The target was the Bacillus flagellar protein FliT.

Target sequence: MDRLNHLLQLTESLIKLTKTSIKNEREHQIEQMDKLLAERDVNIKHLKPPYSPEEIEKGRVLVQLDQQLRKQLEAFKMEIKKDIIQLKVTKQSTQKYVSPYEQQSMDGMFYDKRK

Starting binder: SLEEKIAETEKELEEAQEAKKAAKAKLKKLEEEGDDSEEGKLERQFTKAEINILSNIIGSARFMLDMLRALKNSQ

Backbone model:
Amino acid sequence: MDRLNHLLQLTESLIKLTKTSIKNEREHQIEQMDKLLAERDVNIKHLKPPYSPEEIEKGRVLVQLDQQLRKQLEAFKMEIKKDIIQLKVTKQSTQKYVSPYEQQSMDGMFYDKRK
Amino acid sequence: SLEEKIAETEKELEEAQEAKKAAKAKLKKLEEEGDDSEEGKLERQFTKAEINILSNIIGSARFMLDMLRALKNSQ
């Protein structure tokens, strides 16, 4: 019996969820993340010392997974911020751009870089 | 070393606490502005998500400090 099993499972689920960037389902991804974070918060608040020797050894894995999760949560935040910045840039360009007079300059140069 | 990981985690905890305070202040301003555009709604949603992430990081850092200190004291 191990108080840390549920925390391990929640942490692994969050790592998997935040590793995959799903732009078309961003709002749903955020909702799933918020649910798992809330469950993780509640689970962590119930975990209090003292810990058994077995729990301390499992703690080594938890520390590593937690460090990985924190990096992925930061990366996820950065992706969302980029989306907001791009949305604001597009809105400003579209407002000037909806002018009929702008169509000629955009016709092909903008390709892109990659596909 | 465990001492280095403890110090790093303490620093991250302090930074997360400051970031959460800043994010809460930002959300309050955004809610007072009440921008009903898609961009305004998204910015509030993302700021709320940031606060939730930071709350989890803060709680997790406190728990991880307990575990790291226990590991250090076990040897």

Nothing was measured in a lab: every structure and every outcome was a computed prediction.

## Candidate 1

Relative to the starting binder, our first parent, F46L + I53L + I57L was predicted to bind worse. On the binder's second helix, Phe46 had covered the target's Ile30, Ile80 and Ile84, but leucine kept only Ile80. Position 53 kept FliT's Leu73 but lost Met33 and Lys77, while 57 stayed against Arg70. All three remained hydrophobic, so shape probably mattered.

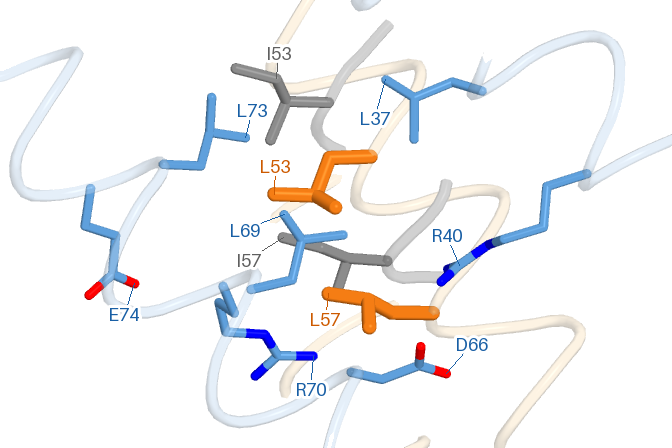
I53L + I57L near FliT's Arg70 and Leu73, with old side chains gray, new ones orange and target residues blue. The close-ups each come from a single predicted structure, whose polar contacts are dashed; a bond that most other predictions lack is treated as absent in the text.

## Candidate 2

Next came E39K + E43D + A70N, which underperformed the parent in predicted binding. Reversing the charge at 39 and shortening the acid at 43 removed salt bridges to the target's Lys91 and Lys88, plausibly a costly loss. Further along the helix, position 70 left FliT's Ile56.

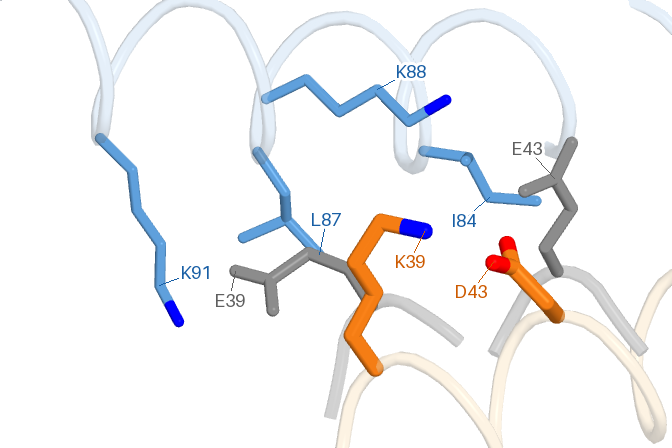
E39K + E43D beside FliT's Ile84, Lys88 and Lys91.

## Candidate 3

Once S60A was present, the binder's hold was predicted to tighten. Its Ser60 had hydrogen-bonded to the target's Asp66, whereas alanine only grazed that residue, Arg40 and Ile44. The binder's Phe63 also settled against FliT's Ile44. Alanine favors helices and is easier to bury, which may have outweighed the lost bond. This became the parent.

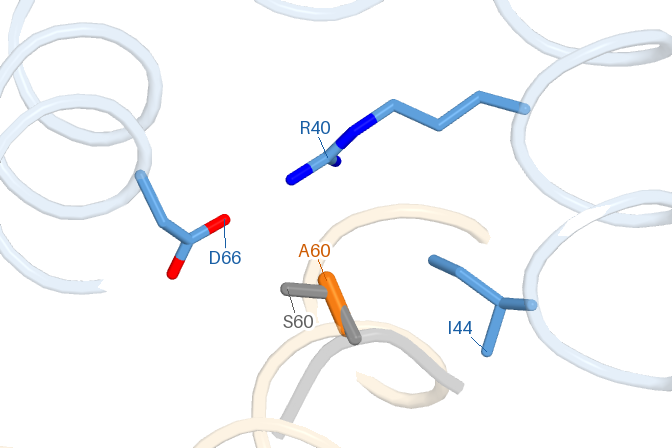
S60A among FliT's Arg40, Ile44 and Asp66.

## Candidate 4

With D66S, the modelled binder held the target less firmly. Its own Asp66 had no steady partner, while serine hydrogen-bonded to FliT's Tyr51, and neighboring binder residues gained contacts too. Those gains did not explain the decline, and the parent stayed.

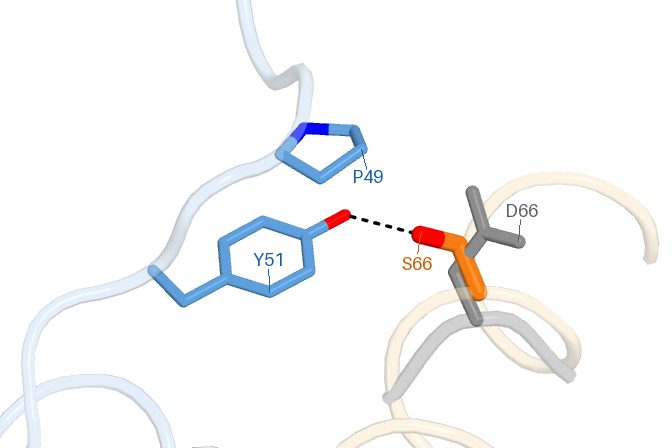
D66S near FliT's Pro49 and Tyr51.

## Candidate 5

Compared with the parent, F46H + S55T + D66S was predicted to bind better. The binder's His46 kept much of phenylalanine's packing and added a hydrogen bond to the backbone of FliT's Ile80. Position 55 still only brushed the target's Asp41, and serine at 66 again bonded to its Tyr51. Since D66S alone had hurt, the benefit presumably involved one or both of its companions. All three were carried forward.

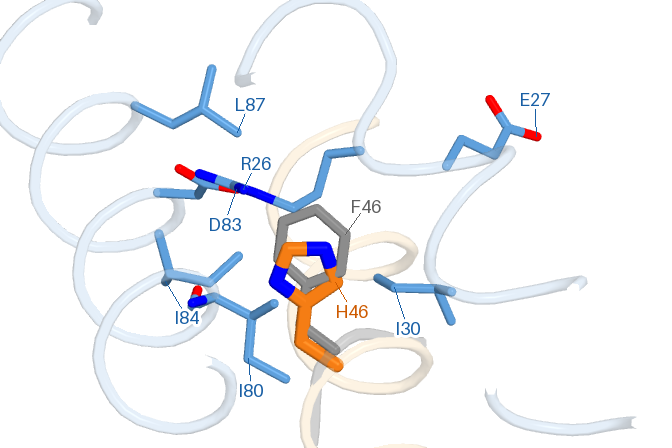
F46H amid FliT's Ile30, Ile80, Asp83 and Ile84.

## Candidate 6

The binder carrying E39D + A60W + F63I fell far below the parent in predicted binding. It took a different pose, with position 39 bridging to the target's Lys81 and position 63 losing its Leu7 and Leu47. Tryptophan at 60 lay against FliT's Leu4, Leu47, Tyr51 and Gly59, perhaps because it could not fit where alanine had.

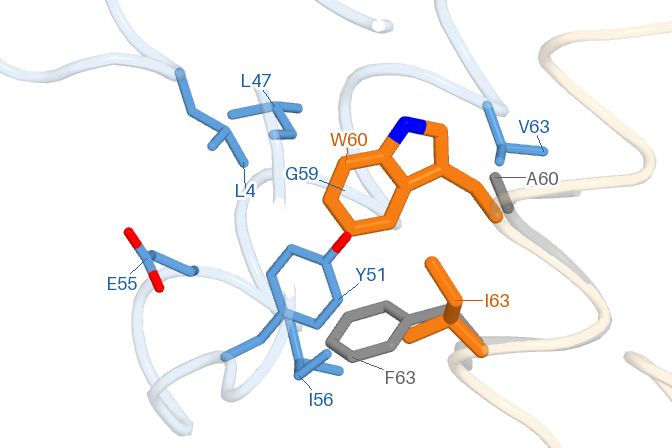
A60W + F63I near FliT's Leu47 and Tyr51, with the old binder laid onto the new pose.

## Candidate 7

With L13T + L42Y + L71Y in place, the predicted hold stayed about level. The binder's Tyr42 reached beyond FliT's Leu87 to Glu27 and Asp83, but the binder's His46 lost its hydrogen bond. Position 71 kept its partners, and 13, on the first helix, still had none. The swaps were not kept.

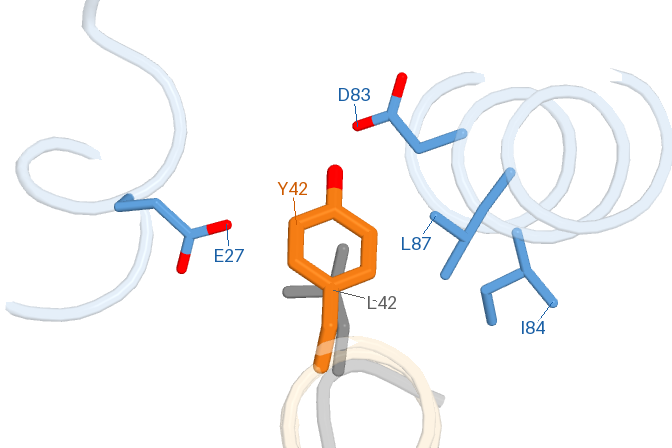
L42Y beside FliT's Glu27, Asp83 and Leu87.

## Candidate 8

With E50D, the binder was expected to grip less firmly. The shorter acid stayed against the target's Lys77 and even gained a salt bridge to it. However, binder residues His46 and Ile57 lost their packing on FliT's Ile30 and Arg70, respectively, so the new pairing may have cost fit elsewhere.

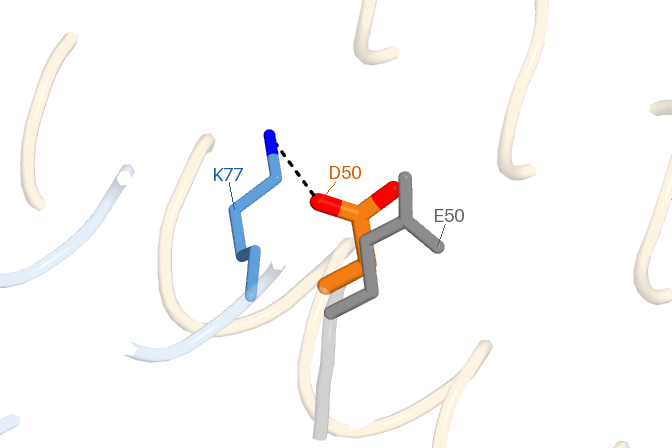
E50D next to FliT's Lys77.

## Candidate 9

Against the parent, E39V + I53R + F63Y was predicted to bind far worse. Arginine at 53 bridged to the target's Glu74, but lost Met33 and brought positive charge close to Lys77, a plausible penalty. Valine at 39 lost FliT's Lys91, and tyrosine at 63 traded its Leu7 for Ile44 and Leu62, so no single swap could be blamed.

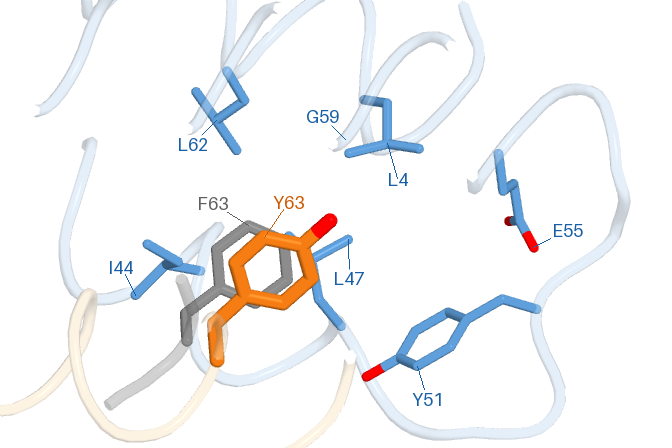
F63Y among FliT's Ile44, Leu47, Tyr51 and Leu62.

## Candidate 10

Then came K5E + E43G + I57W, which trailed the parent badly in computed binding. Glycine at 43 erased the salt bridge to the target's Lys88 and may have destabilized the helix. Bulky tryptophan at 57 kept FliT's Arg70 but lost Leu73. Position 5 had hardly touched the target to begin with.

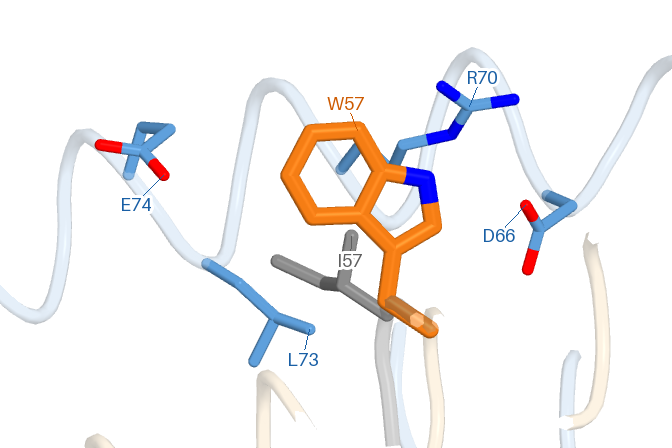
I57W near FliT's Arg70 and Leu73.

## Candidate 11

Given E43F, the binder's grip was predicted to hold roughly steady. Phenylalanine gave up the salt bridge to the target's Lys88 but lay across Ile84, Leu87 and Lys88 itself. Broader packing may have compensated, as aspartate and glycine could not. The parent was retained.

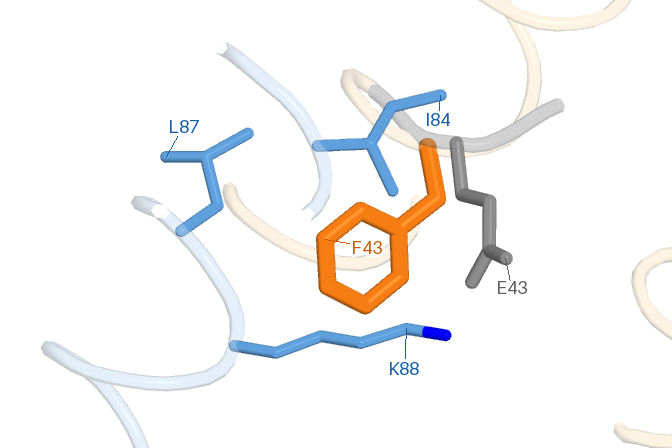
E43F against FliT's Ile84, Leu87 and Lys88.

## Candidate 12

With K5D + L42V + E50D, the modelled binder held on less firmly. Position 5 remained peripheral, the smaller valine at 42 moved from the target's Leu87 to Ile84, and aspartate at 50 met its Lys77 without a salt bridge. E50D had already hurt alone, making it a reasonable suspect.

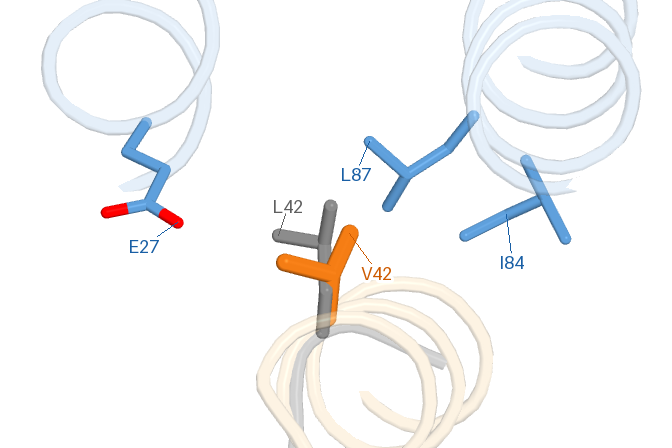
L42V beside FliT's Ile84 and Leu87.

## Candidate 13

Relative to the parent, S37D was predicted to bind about the same. In the binder's loop, serine had just skimmed the target's Lys91, and aspartate made a salt bridge to it. Such pairs often earn little when water competes for them, perhaps the case here. The swap was left behind.

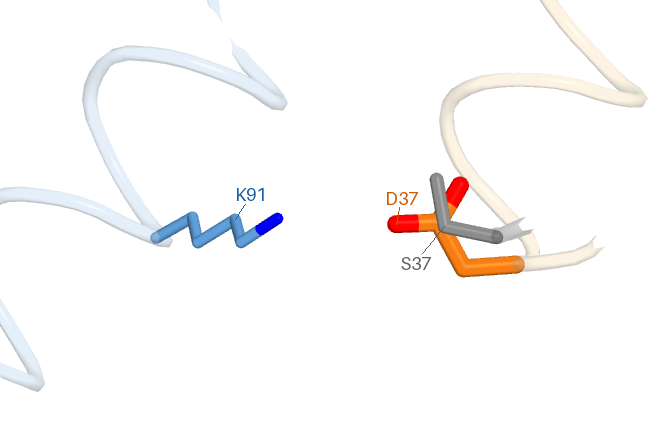
S37D next to FliT's Lys91.

## Candidate 14

A binder carrying E12I + L42E + S66A roughly matched the parent in predicted binding, without replacing it. It lost the salt bridge from 12 to the target's Arg70 and the hydrogen bond from 66 to its Tyr51, while glutamate at 42 approached FliT's like-charged Asp83. The contacts did not explain this tolerance.

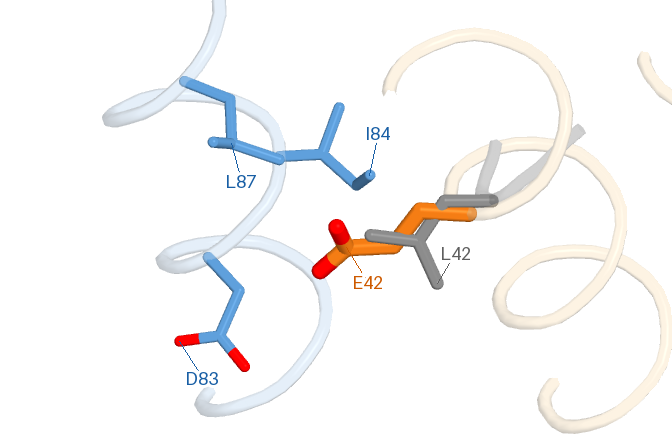
L42E near FliT's Asp83, Ile84 and Leu87.

## Candidate 15

With S37G present, the computed hold hardly changed. Glycine dropped the loop's faint contact with the target's Lys91. Serine, aspartate and glycine thus fared alike, suggesting that this position contributed little, and serine stayed.

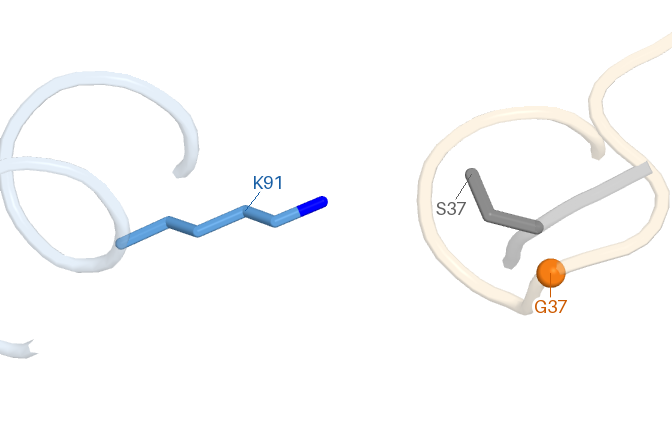
S37G near FliT's Lys91.

## Candidate 16

With F63E, the binder was predicted to hold about as firmly. The ring had rested on the target's Leu7, Leu47 and Tyr51, whereas glutamate lay against Ile44 and formed a salt bridge with Lys48. The binder's Met67 picked up FliT's Leu47 and Val63, possibly helping to compensate. The parent kept phenylalanine.

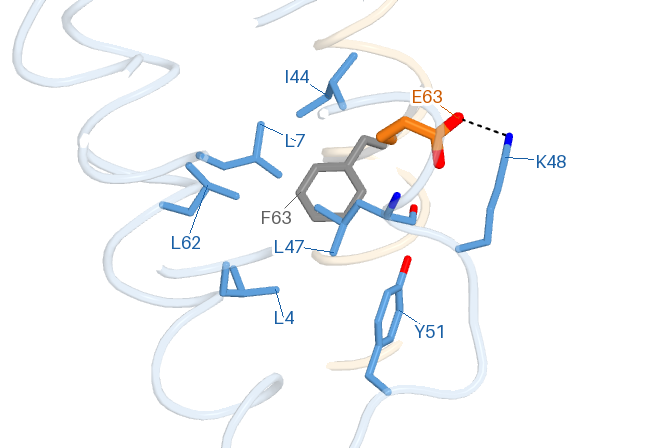
F63E among FliT's Ile44, Leu47 and Lys48.

## Candidate 17

Compared with the parent, N52L was predicted to bind better. Midway along the second helix, asparagine had hydrogen-bonded to the target's Asp34. Leucine instead nestled among FliT's Ile30, Met33, Asp34 and Leu37, a largely hydrophobic patch that probably suited it better. The pose shifted, bringing the binder's Glu38 onto the target's Leu87 and breaking the bridge from position 43 to its Lys88. This became the parent.

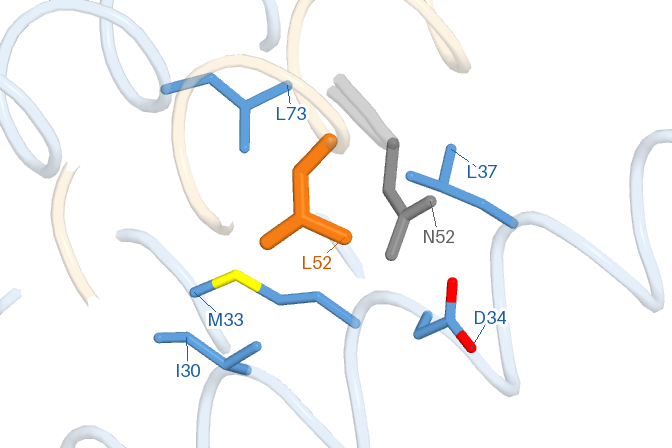
N52L amid FliT's Ile30, Met33, Asp34 and Leu37.

## Candidate 18

The binder carrying E12R about equalled the parent in predicted binding. Reversing this first-helix charge removed the salt bridge to the target's Arg70 and left no steady contact. As with isoleucine earlier, the bridge appeared dispensable. The swap was not adopted.

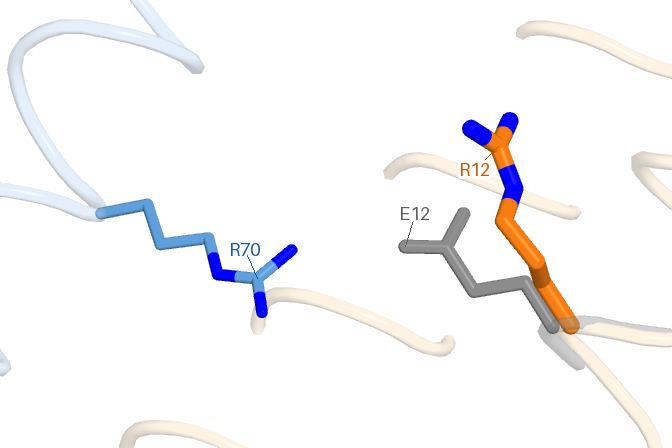
E12R near FliT's Arg70.

## Candidate 19

Once A49Y was present, the hold was predicted to loosen. Alanine had sat against the target's Phe76 and Lys77, and tyrosine added Ile30, Leu73, Ile80 and a hydrogen bond to Gln29. Yet the binder's His46 lost FliT's Ile80 and Ile84, suggesting that the large ring crowded out a useful neighbor.

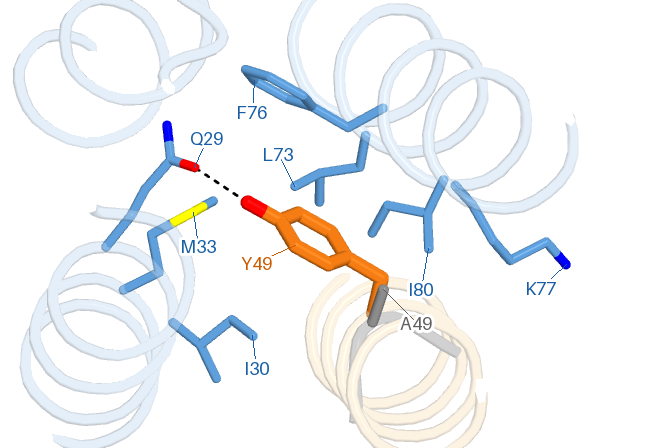
A49Y among FliT's Gln29, Phe76, Lys77 and Ile80.

## The final design

The overall best was candidate 17, carrying F46H + N52L + S55T + S60A + D66S. It was predicted to bind far better than the start, with a confidently modelled interface.

Final sequence: SLEEKIAETEKELEEAQEAKKAAKAKLKKLEEEGDDSEEGKLERQHTKAEILILTNIIGAARFMLSMLRALKNSQ

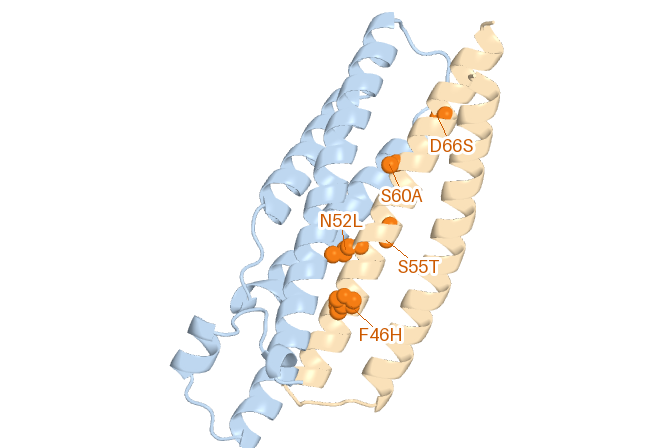
The final complex, with FliT pale blue, the binder pale orange and side chains changed from the start as orange spheres.

So what did FliT want? The predictions favored an interface carried by the binder's second helix, with the clearest evidence for leucine at 52, on the hydrophobic patch around the target's Met33, and small alanine at 60. They also favored keeping alanine at 49 and the longer acid, glutamate, at 50, opposite FliT's Lys77. Histidine at 46 and isoleucines at 53 and 57 had support only from grouped swaps.

Binder positions 12 and 37 were forgiving, and 43 and 63 each accepted either phenylalanine or glutamate. The predictions argued against bulk at 49 and, less certainly, against tryptophan at 57 or 60, arginine at 53, glycine or aspartate at 43, and replacing glutamate at 39. Overall, they favored side chains that fitted without displacing their neighbors, while an added hydrogen bond or salt bridge alone was no promise of improvement.